The target was Peptidase M15, possibly a single domain of it, with this sequence: MDNDFLQRLDKARELAGVPFVINSGFRCAKHNKKIGGVPNSAHLRGLAADIAVPDNETRYKILYGLIKAGFRRIGIAKNFIHTDIDIVTKPYPRMWLYY

The starting nanobody, numbered sequentially along its chain, was: EVQLLESGGGLVQAGDSLRLSCAASGRTSTIAATGWFRQAPGKEREFVAAILSVGGTTYYADSVKGRFTISRDNAKNTVYLQMNSLKPEDTAIYYCAAPEFIFVPGVGSPGAYSYWGQGTQVTVSS

Computed backbone of the complex, before any changes:
């Protein structure tokens, strides 16, 4: 896992004020495909995290923390929020939904 | 900063039960998991059990499954380890630990945890 990514993620956690349980900081190619991820996913390179979201209050706080910590790429799913620092190969700023 | 304090250890007979407590203080709102580890003399620290703050999912080492139960009381910021059917092999110093954040695949690794208690001794005699 990238050290600069982890430091920024910890800042986001501090600002959010809620627990960060990371279900996928690194994904194998099989799991990545199963959840609709692309083959060159930032998860495969250790530049991303999927943070568990148990309810809407926590969703809001996690989003707040990520934005304030300077994350520019955020994906929103029913039960997790994805973020990454893959700004070399991917467009930013972006926020998207996983259906 | 998070401080962790274990309690509830002691000397018991094989087959007895004990309940360990891990009380957390300080900045506790961001604790993502609490893990229990143990270390017997001359051995490496080994994973015992863990509980996630989100979802409450629990994990156990094979050696304690069915005998130990981990649980959490959020109102008291305390995690418990209920240890039933204790064996002499369970004799160790038991430590609780917590991370800044937790990656689920690594929940059983001591390296995933940044904050550690001082430990409580559990001794199980034959």
């Amino acid at each position: 896992m990238d050290n600069d990514f982890l430091q920024r993620l910890d800042k986001a956690r501090e600002l959010a004020g809620v627990p960060f349980v990371i279900n996928s900081g690194f994904r194998c190619a099989k799991h990545n495909k199963k959840i609709g991820g692309v083959p060159n996913s930032a998860h495969l390179r250790g530049l991303a995290a999927d943070i568990a979201v148990p309810d809407n209050e926590t969703r809001y706080k996690i989003l707040y923390g990520l934005i304030k910590a300077g994350f520019r790429r955020i994906g929103i799913a029913k039960n997790f929020i994805h973020t990454d620092i893959d700004i070399v190969t991917k467009p930013y700023p972006r926020m998207w939904l996983y259906y | 900063e998070v401080q962790l304090l274990e309690s509830g250890g002691g000397l018991v007979q094989a087959g007895d039960s004990l309940r360990l407590s891990c009380a957390a203080s300080g900045r506790t709102s961001t604790i993502a998991a609490t893990g229990w580890f143990r270390q017997a003399p001359g051995k490496e620290r080994e994973f015992v059990a863990a509980i996630l703050s989100v979802g409450g999912t629990t994990y156990y080492a094979d050696s304690v499954k069915g005998r130990f139960t981990i649980s959490r009381d959020n109102a008291k910021n305390t995690v418990y380890l209920q240890m039933n059917s204790l064996k002499p092999e369970d004799t160790a110093i038991y430590y609780c630990a917590a991370p800044e954040f937790i990656f689920v695949p690594g929940v059983g690794s001591p390296g995933a945890y940044s904050y550690w208690g001082q430990g409580t001794q559990v001794t199980v005699s034959s």

No experimental measurements were used; all structures and binding effects are computational predictions.

The first mutant combined two swaps in the binder's CDR1, S to T at position 29 and T to P at position 30. S29 had grazed the target's V18 and P19, and T30 only P19. The pair was strongly disfavored by the calculation relative to the starting design, which remained the template, the best design so far. No reliable binding mode emerged. Proline may have distorted the loop, but the two effects could not be separated.

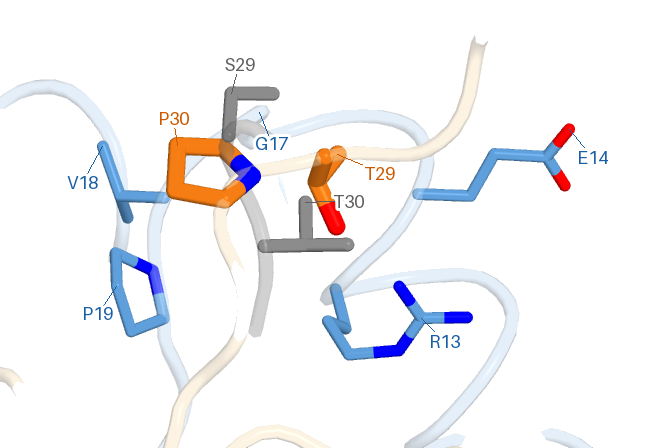
The swaps at positions 29 and 30, overlaid on the template's pose near target V18 and P19, with old side chains gray, new ones orange and target residues blue. Here and below, any dashes link polar atoms that lie close in one sampled model; the text follows the consensus of the predictions, so the two can differ.

S to T at position 29 was next paired with I to R at position 102, in CDR3. The binder's I102 had rested on the target's V21 and formed backbone hydrogen bonds with F20 and I22. This mutant ranked far lower and could not be placed with confidence. A long, charged side chain plausibly suited V21 poorly, although T29, shared with the previous mutant, could also have been responsible.

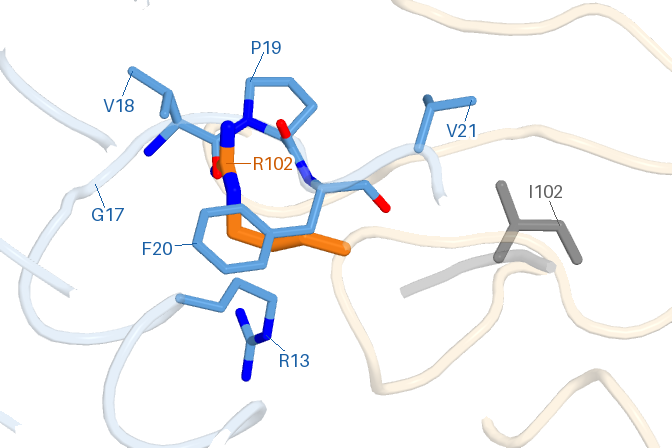
I to R at position 102, overlaid on the template's pose near target F20 and V21.

Another mutant changed T to E at position 30 and E to R at position 100, in CDR3. T30 had only skimmed the target's P19, while E100 had lain against its R13. The result was a predicted gain, and this became the template. E30 formed a salt bridge with the target's R13 and contacted G17. R100 formed a salt bridge with the target's D10 and hydrogen-bonded to the backbone of R13, despite the nearby like charge. The binder's A32 also settled against P19. Complementing both charges on this target helix probably helped, though neither swap could be credited alone.

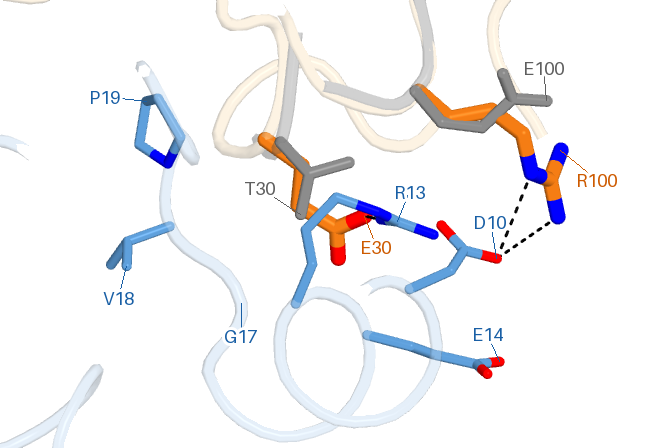
T to E at position 30 and E to R at position 100, with target D10, R13 and G17.

I to V at position 31, in CDR1, came with F to W at position 103, in CDR3. I31 had brushed the target's P19, and F103 had nestled among its M1, L6, I22 and G25. The mutant was expected to be a much weaker binder. V31 still brushed P19, while W103 kept M1, L6 and I22 but exchanged G25 for A49. The larger ring may have fitted this hydrophobic patch badly, though a cost from V31 was not excluded.

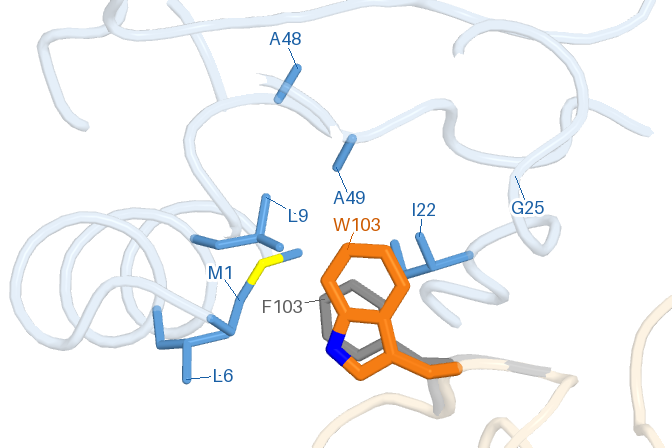
F to W at position 103, with target M1, L6, I22, G25 and A49.

A single swap, E to I at position 30, replaced the residue that paired with the target's R13 and touched G17. It ranked lower than the template. I30 still reached G17, but a hydrocarbon side chain cannot form a salt bridge, which was the likely cost.

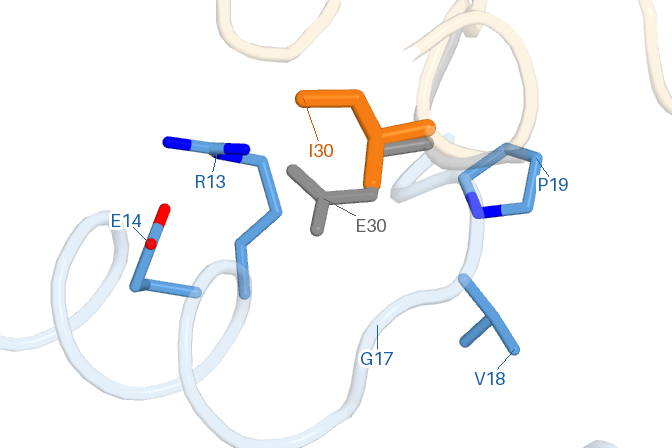
E to I at position 30, with target R13 and G17.

I to Y at position 102 altered the residue that covered the target's V21 and bonded through its backbone to F20 and I22. The predicted loss was large, with no dependable model of the complex. Backbone bonds need no particular side chain in principle, so the bulky ring probably disturbed the close approach they require. Isoleucine's branched shape also favors an extended backbone suited to pairing with a strand.

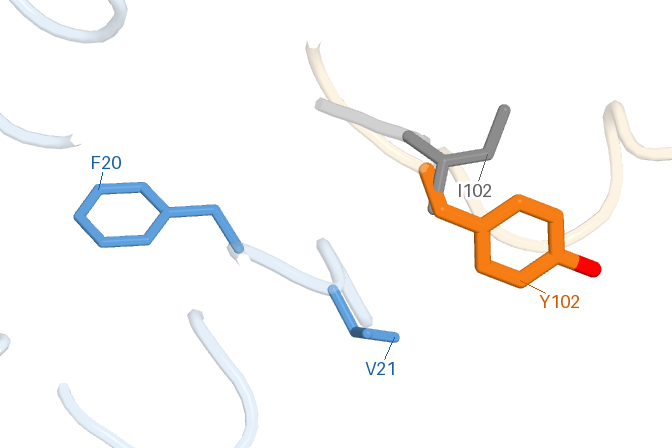
I to Y at position 102, with target F20 and V21.

Two CDR1 swaps followed, R to N at position 27 and I to K at position 31. The old residues had made only glancing contact with the target's E14 and P19, respectively. The calculation heavily disfavored the pair. N27 had no persistent partner, and K31 stayed at the edge of P19. The binder's R100 gained contact with R13, but its E30 lost both the R13 salt bridge and G17, and A32 left P19. One or both swaps apparently shifted the loop.

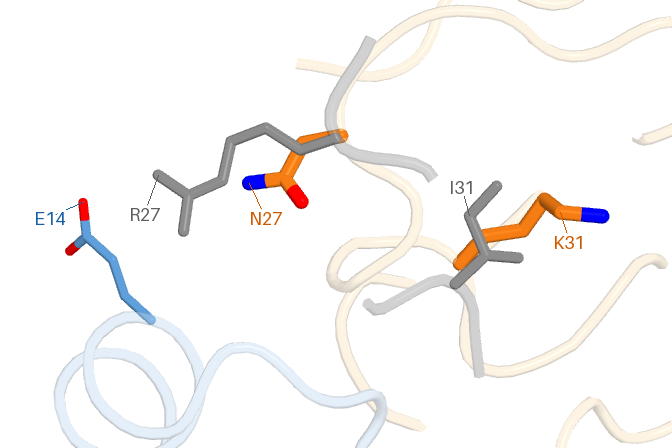
R to N at position 27 and I to K at position 31, with target E14.

E to S at position 30 was combined with I to L at position 102. E30 had engaged the target's R13 and G17, and I102 its strand from F20 to I22. This mutant ranked far below the template, and its position on the target was uncertain. Serine removed a charge and leucine moved a branch point away from the backbone; either could have mattered.

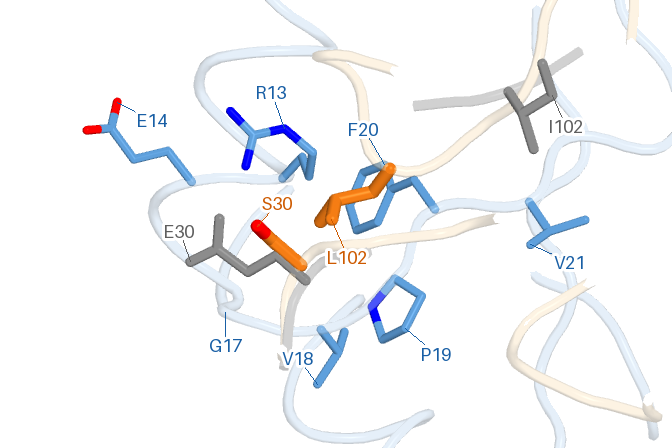
E to S at position 30 and I to L at position 102, overlaid on the template's pose near target R13 and V21.

S to D at position 29 changed a residue lying loosely beside the target's G17, V18 and P19. A much weaker binder was predicted, and no convincing complex was obtained. Such faint contacts did not explain the size of the effect. The serine may have supported CDR1's shape, or a charge may have been unwelcome beside these nonpolar residues.

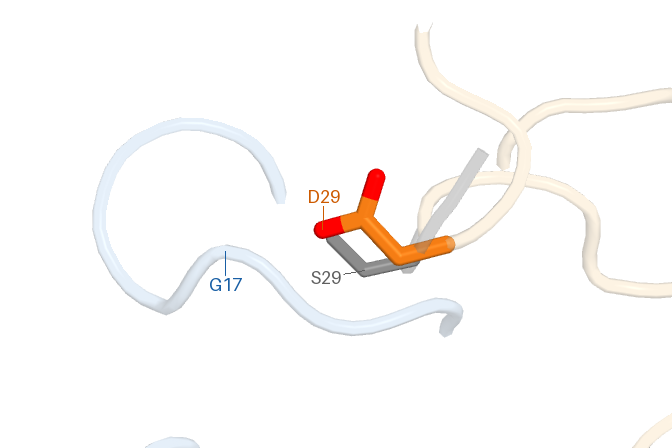
S to D at position 29, with target G17.

F to L at position 103 replaced the ring seated among the target's M1, L6, I22 and G25. It brought a large predicted loss. L103 held M1 and I22 but no longer reached L6 or G25. Elsewhere, the binder's E30 lost G17, and its A32 and S53 lost P19. Leucine was evidently too small to fill the patch, suggesting that hydrophobicity alone was not enough.

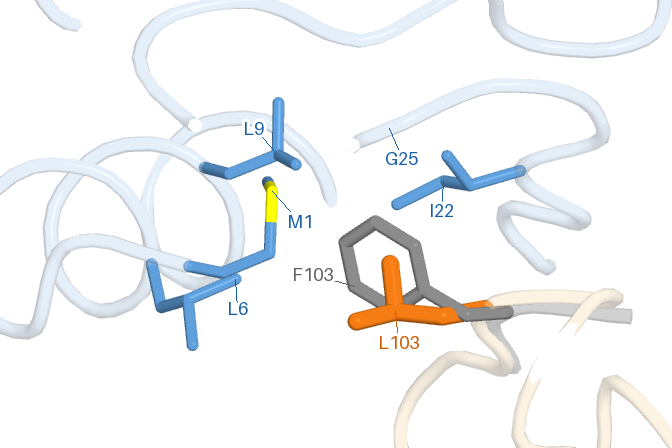
F to L at position 103, with target M1, L6, I22 and G25.

In CDR2, S to M at position 53 lengthened a residue that had sat against the target's P19. The mutant ranked much lower, without a trustworthy binding mode. There may have been room for only a small side chain there.

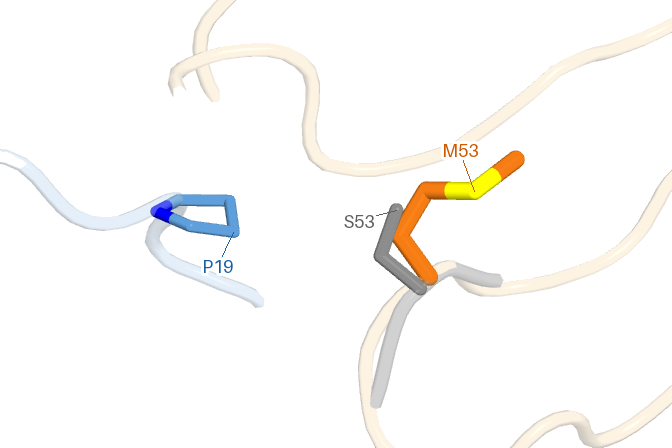
S to M at position 53, with target P19.

E to S at position 30 was then made alone, again replacing the partner of the target's R13 and G17. It was strongly disfavored by the calculation. S30 hydrogen-bonded to R13 and touched V18, while the binder's A32 lost P19. As with isoleucine, giving up the salt bridge probably hurt, though the contacts did not clearly explain why serine fared worse. This swap could thus account for the earlier double mutant's drop, leaving L102 unjudged.

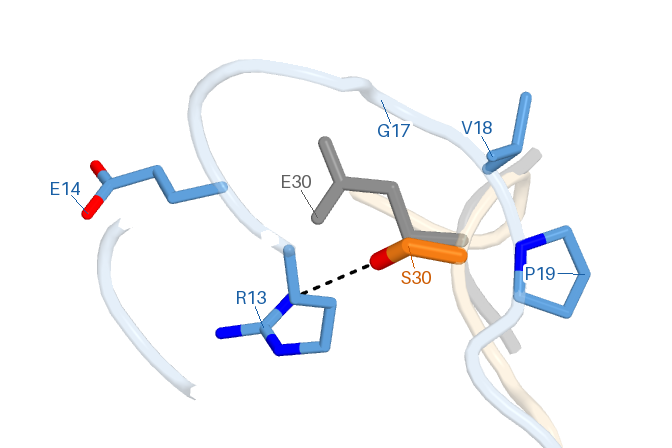
E to S at position 30, with target R13, G17 and V18.

L to I at position 52, in CDR2, accompanied F to Y at position 101, in CDR3. L52 had just reached the target's V21, whereas F101 had lain among its L6, L9, D10, R13, F20 and I22. The predicted loss was severe, and the binder's placement was unresolved. Burying a hydroxyl in this largely hydrophobic site could have been costly, but the swap at 52 was an alternative explanation.

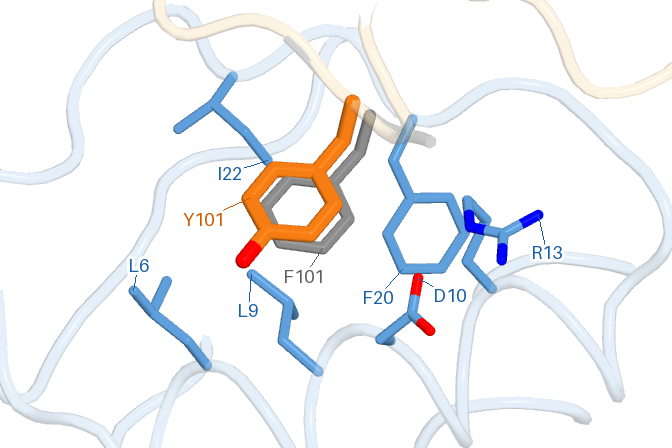
F to Y at position 101, with target L6, L9, D10, R13, F20 and I22.

F to M at position 101 changed that same residue, lodged between the target's L6-to-R13 helix and its F20-to-I22 strand. This mutant was expected to be a stronger binder and became the template. M101 kept L9, D10, F20 and I22, releasing L6 and R13. The binder's R100 now leaned on R13 and made a backbone hydrogen bond with F20, although E30 lost its salt bridge and A32 and S53 left P19. Flexible methionine may have let CDR3 sit closer to the strand, outweighing those losses.

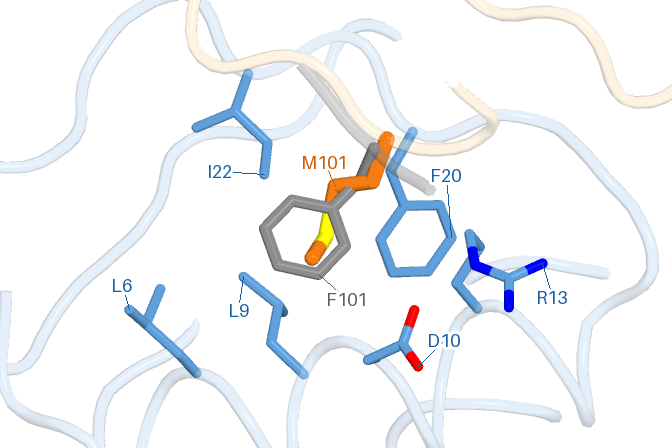
F to M at position 101, with target L9, D10, F20 and I22.

Further along CDR3, P to D at position 105 was joined by G to R at position 106. P105 had grazed the target's I22, and G106 had no lasting partner. The calculation favored the pair, and both swaps entered the template. D105 only skimmed the target's F26, and R106 made no consistent contact, so direct interactions did not explain the gain. Replacing proline and glycine may have altered the loop's preferred shape.

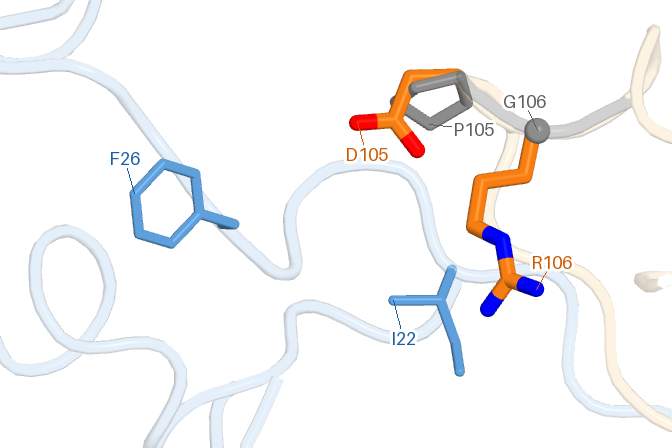
P to D at position 105 and G to R at position 106, with target I22 and F26.

I to N at position 102 was paired with F to Y at position 103. I102 had lain along the target's F20, V21 and I22, and F103 against its M1, L6, I22 and G25. The mutant ranked far lower and gave no credible complex. Both swaps brought polar groups to hydrophobic contacts, a plausible cause that could not be assigned to either alone.

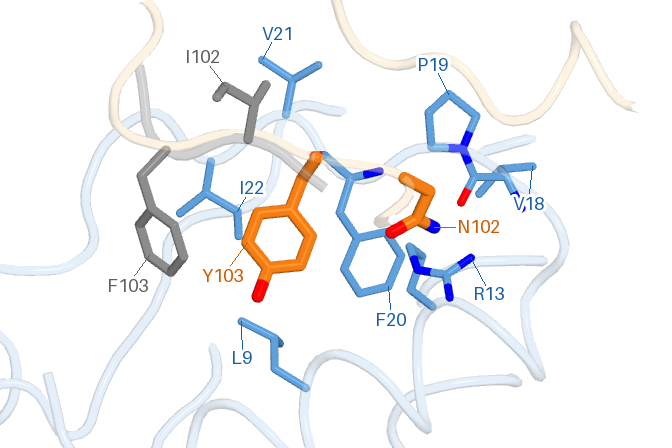
I to N at position 102 and F to Y at position 103, overlaid on the template's pose near target F20, V21 and I22.

V to I at position 54 enlarged a CDR2 residue touching the target's V21, A52 and P54. Predicted binding was essentially unchanged, and the template was kept. I54 retained V21 and P54 but lost A52, while the binder's R100 gained a salt bridge with the target's E14. The site appeared to tolerate an extra carbon without rewarding it.

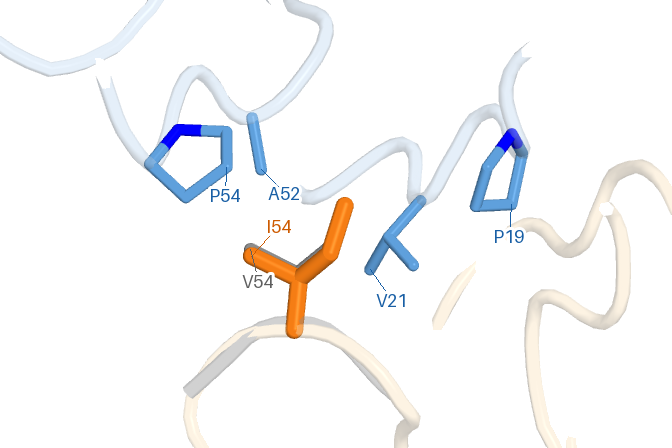
V to I at position 54, with target V21, A52 and P54.

L to F at position 52 came with I to R at position 102. Both old residues had pressed against the target's V21, with I102 also making its backbone bonds. This was expected to be a far weaker binder, and no reliable pose was found. Crowding around V21 was a possible reason. The result echoed the earlier R102 mutant, though arginine was never tested there alone.

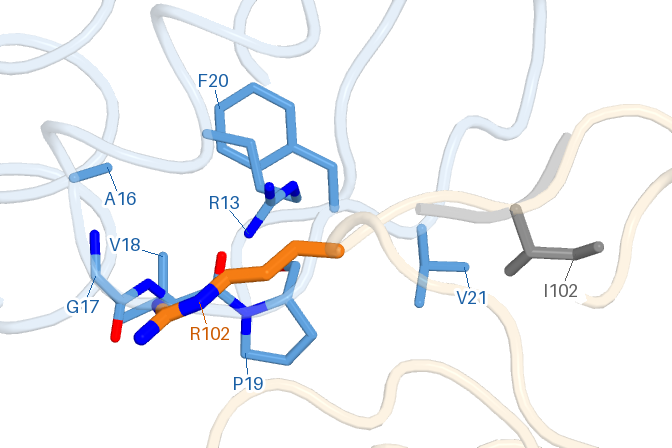
I to R at position 102, overlaid on the template's pose near target F20 and V21.

V to S at position 54 was combined with F to Y at position 103. V54 had touched the target's V21, A52 and P54, and F103 its M1, L6, I22 and G25. The outcome was a predicted loss. S54 kept only V21, while Y103 preserved the phenylalanine's contacts. Reduced hydrophobic contact at 54 was the visible cost, although the tyrosine hydroxyl may have contributed. This milder drop also suggested that N102 had been a major liability in the earlier Y103 mutant.

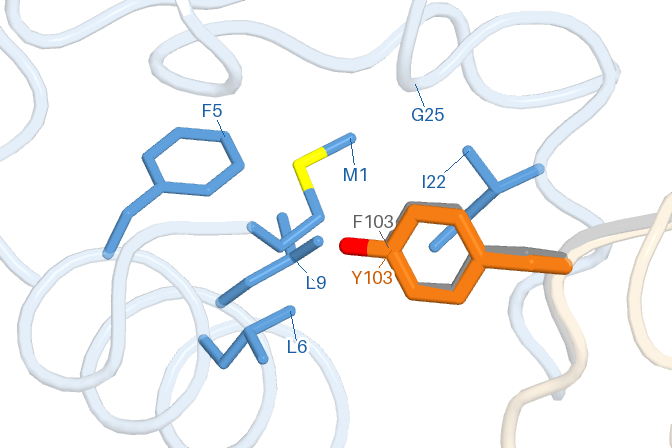
F to Y at position 103, with target M1, L6, I22 and G25.

The best design carried E30, R100, M101, D105 and R106. It ranked far higher than the start, with a confidently predicted interface: EVQLLESGGGLVQAGDSLRLSCAASGRTSEIAATGWFRQAPGKEREFVAAILSVGGTTYYADSVKGRFTISRDNAKNTVYLQMNSLKPEDTAIYYCAAPRMIFVDRVGSPGAYSYWGQGTQVTVSS

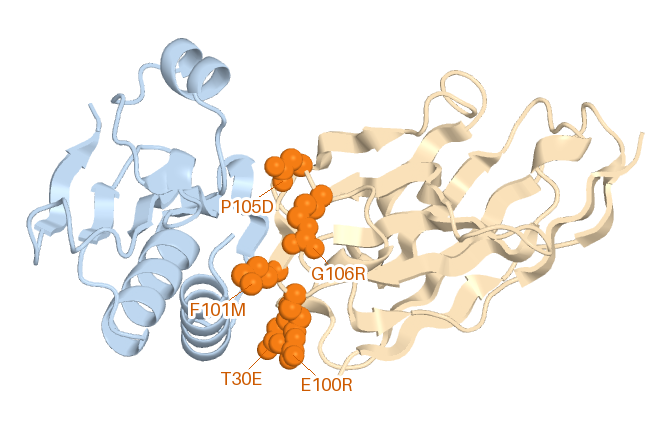
The final complex, with the target pale blue, the binder pale orange and side chains that differ from the start as orange spheres.

Overall, the predictions favored a CDR3 running along the target's F20-to-I22 strand, with backbone hydrogen bonds from binder R100 to F20, I102 to F20 and I22, and V104 to I22. Its side chains needed closely fitted hydrophobic shapes: flexible methionine at 101 against the target's L9, F20 and I22, isoleucine at 102 over V21, and phenylalanine at 103 among M1, L6, I22 and G25. In CDR2, L52 and valine or isoleucine at 54 completed the cover of the target's V21.

Around the target's D10 and R13, the calculation favored binder E30 and R100 as a pair, although their original salt bridges did not persist in the final model. D105 and R106 were likewise favored only as a pair, for unclear reasons. The clearest swaps to avoid were a bulky ring at 102, a smaller side chain at 103, a long one at 53, an acid at 29 and, while its salt bridge stood, removal of the acid at 30. Double mutants also cautioned against polar residues at 54 or 101 to 103, tryptophan at 103, and treating lightly contacting CDR1 positions as free to change.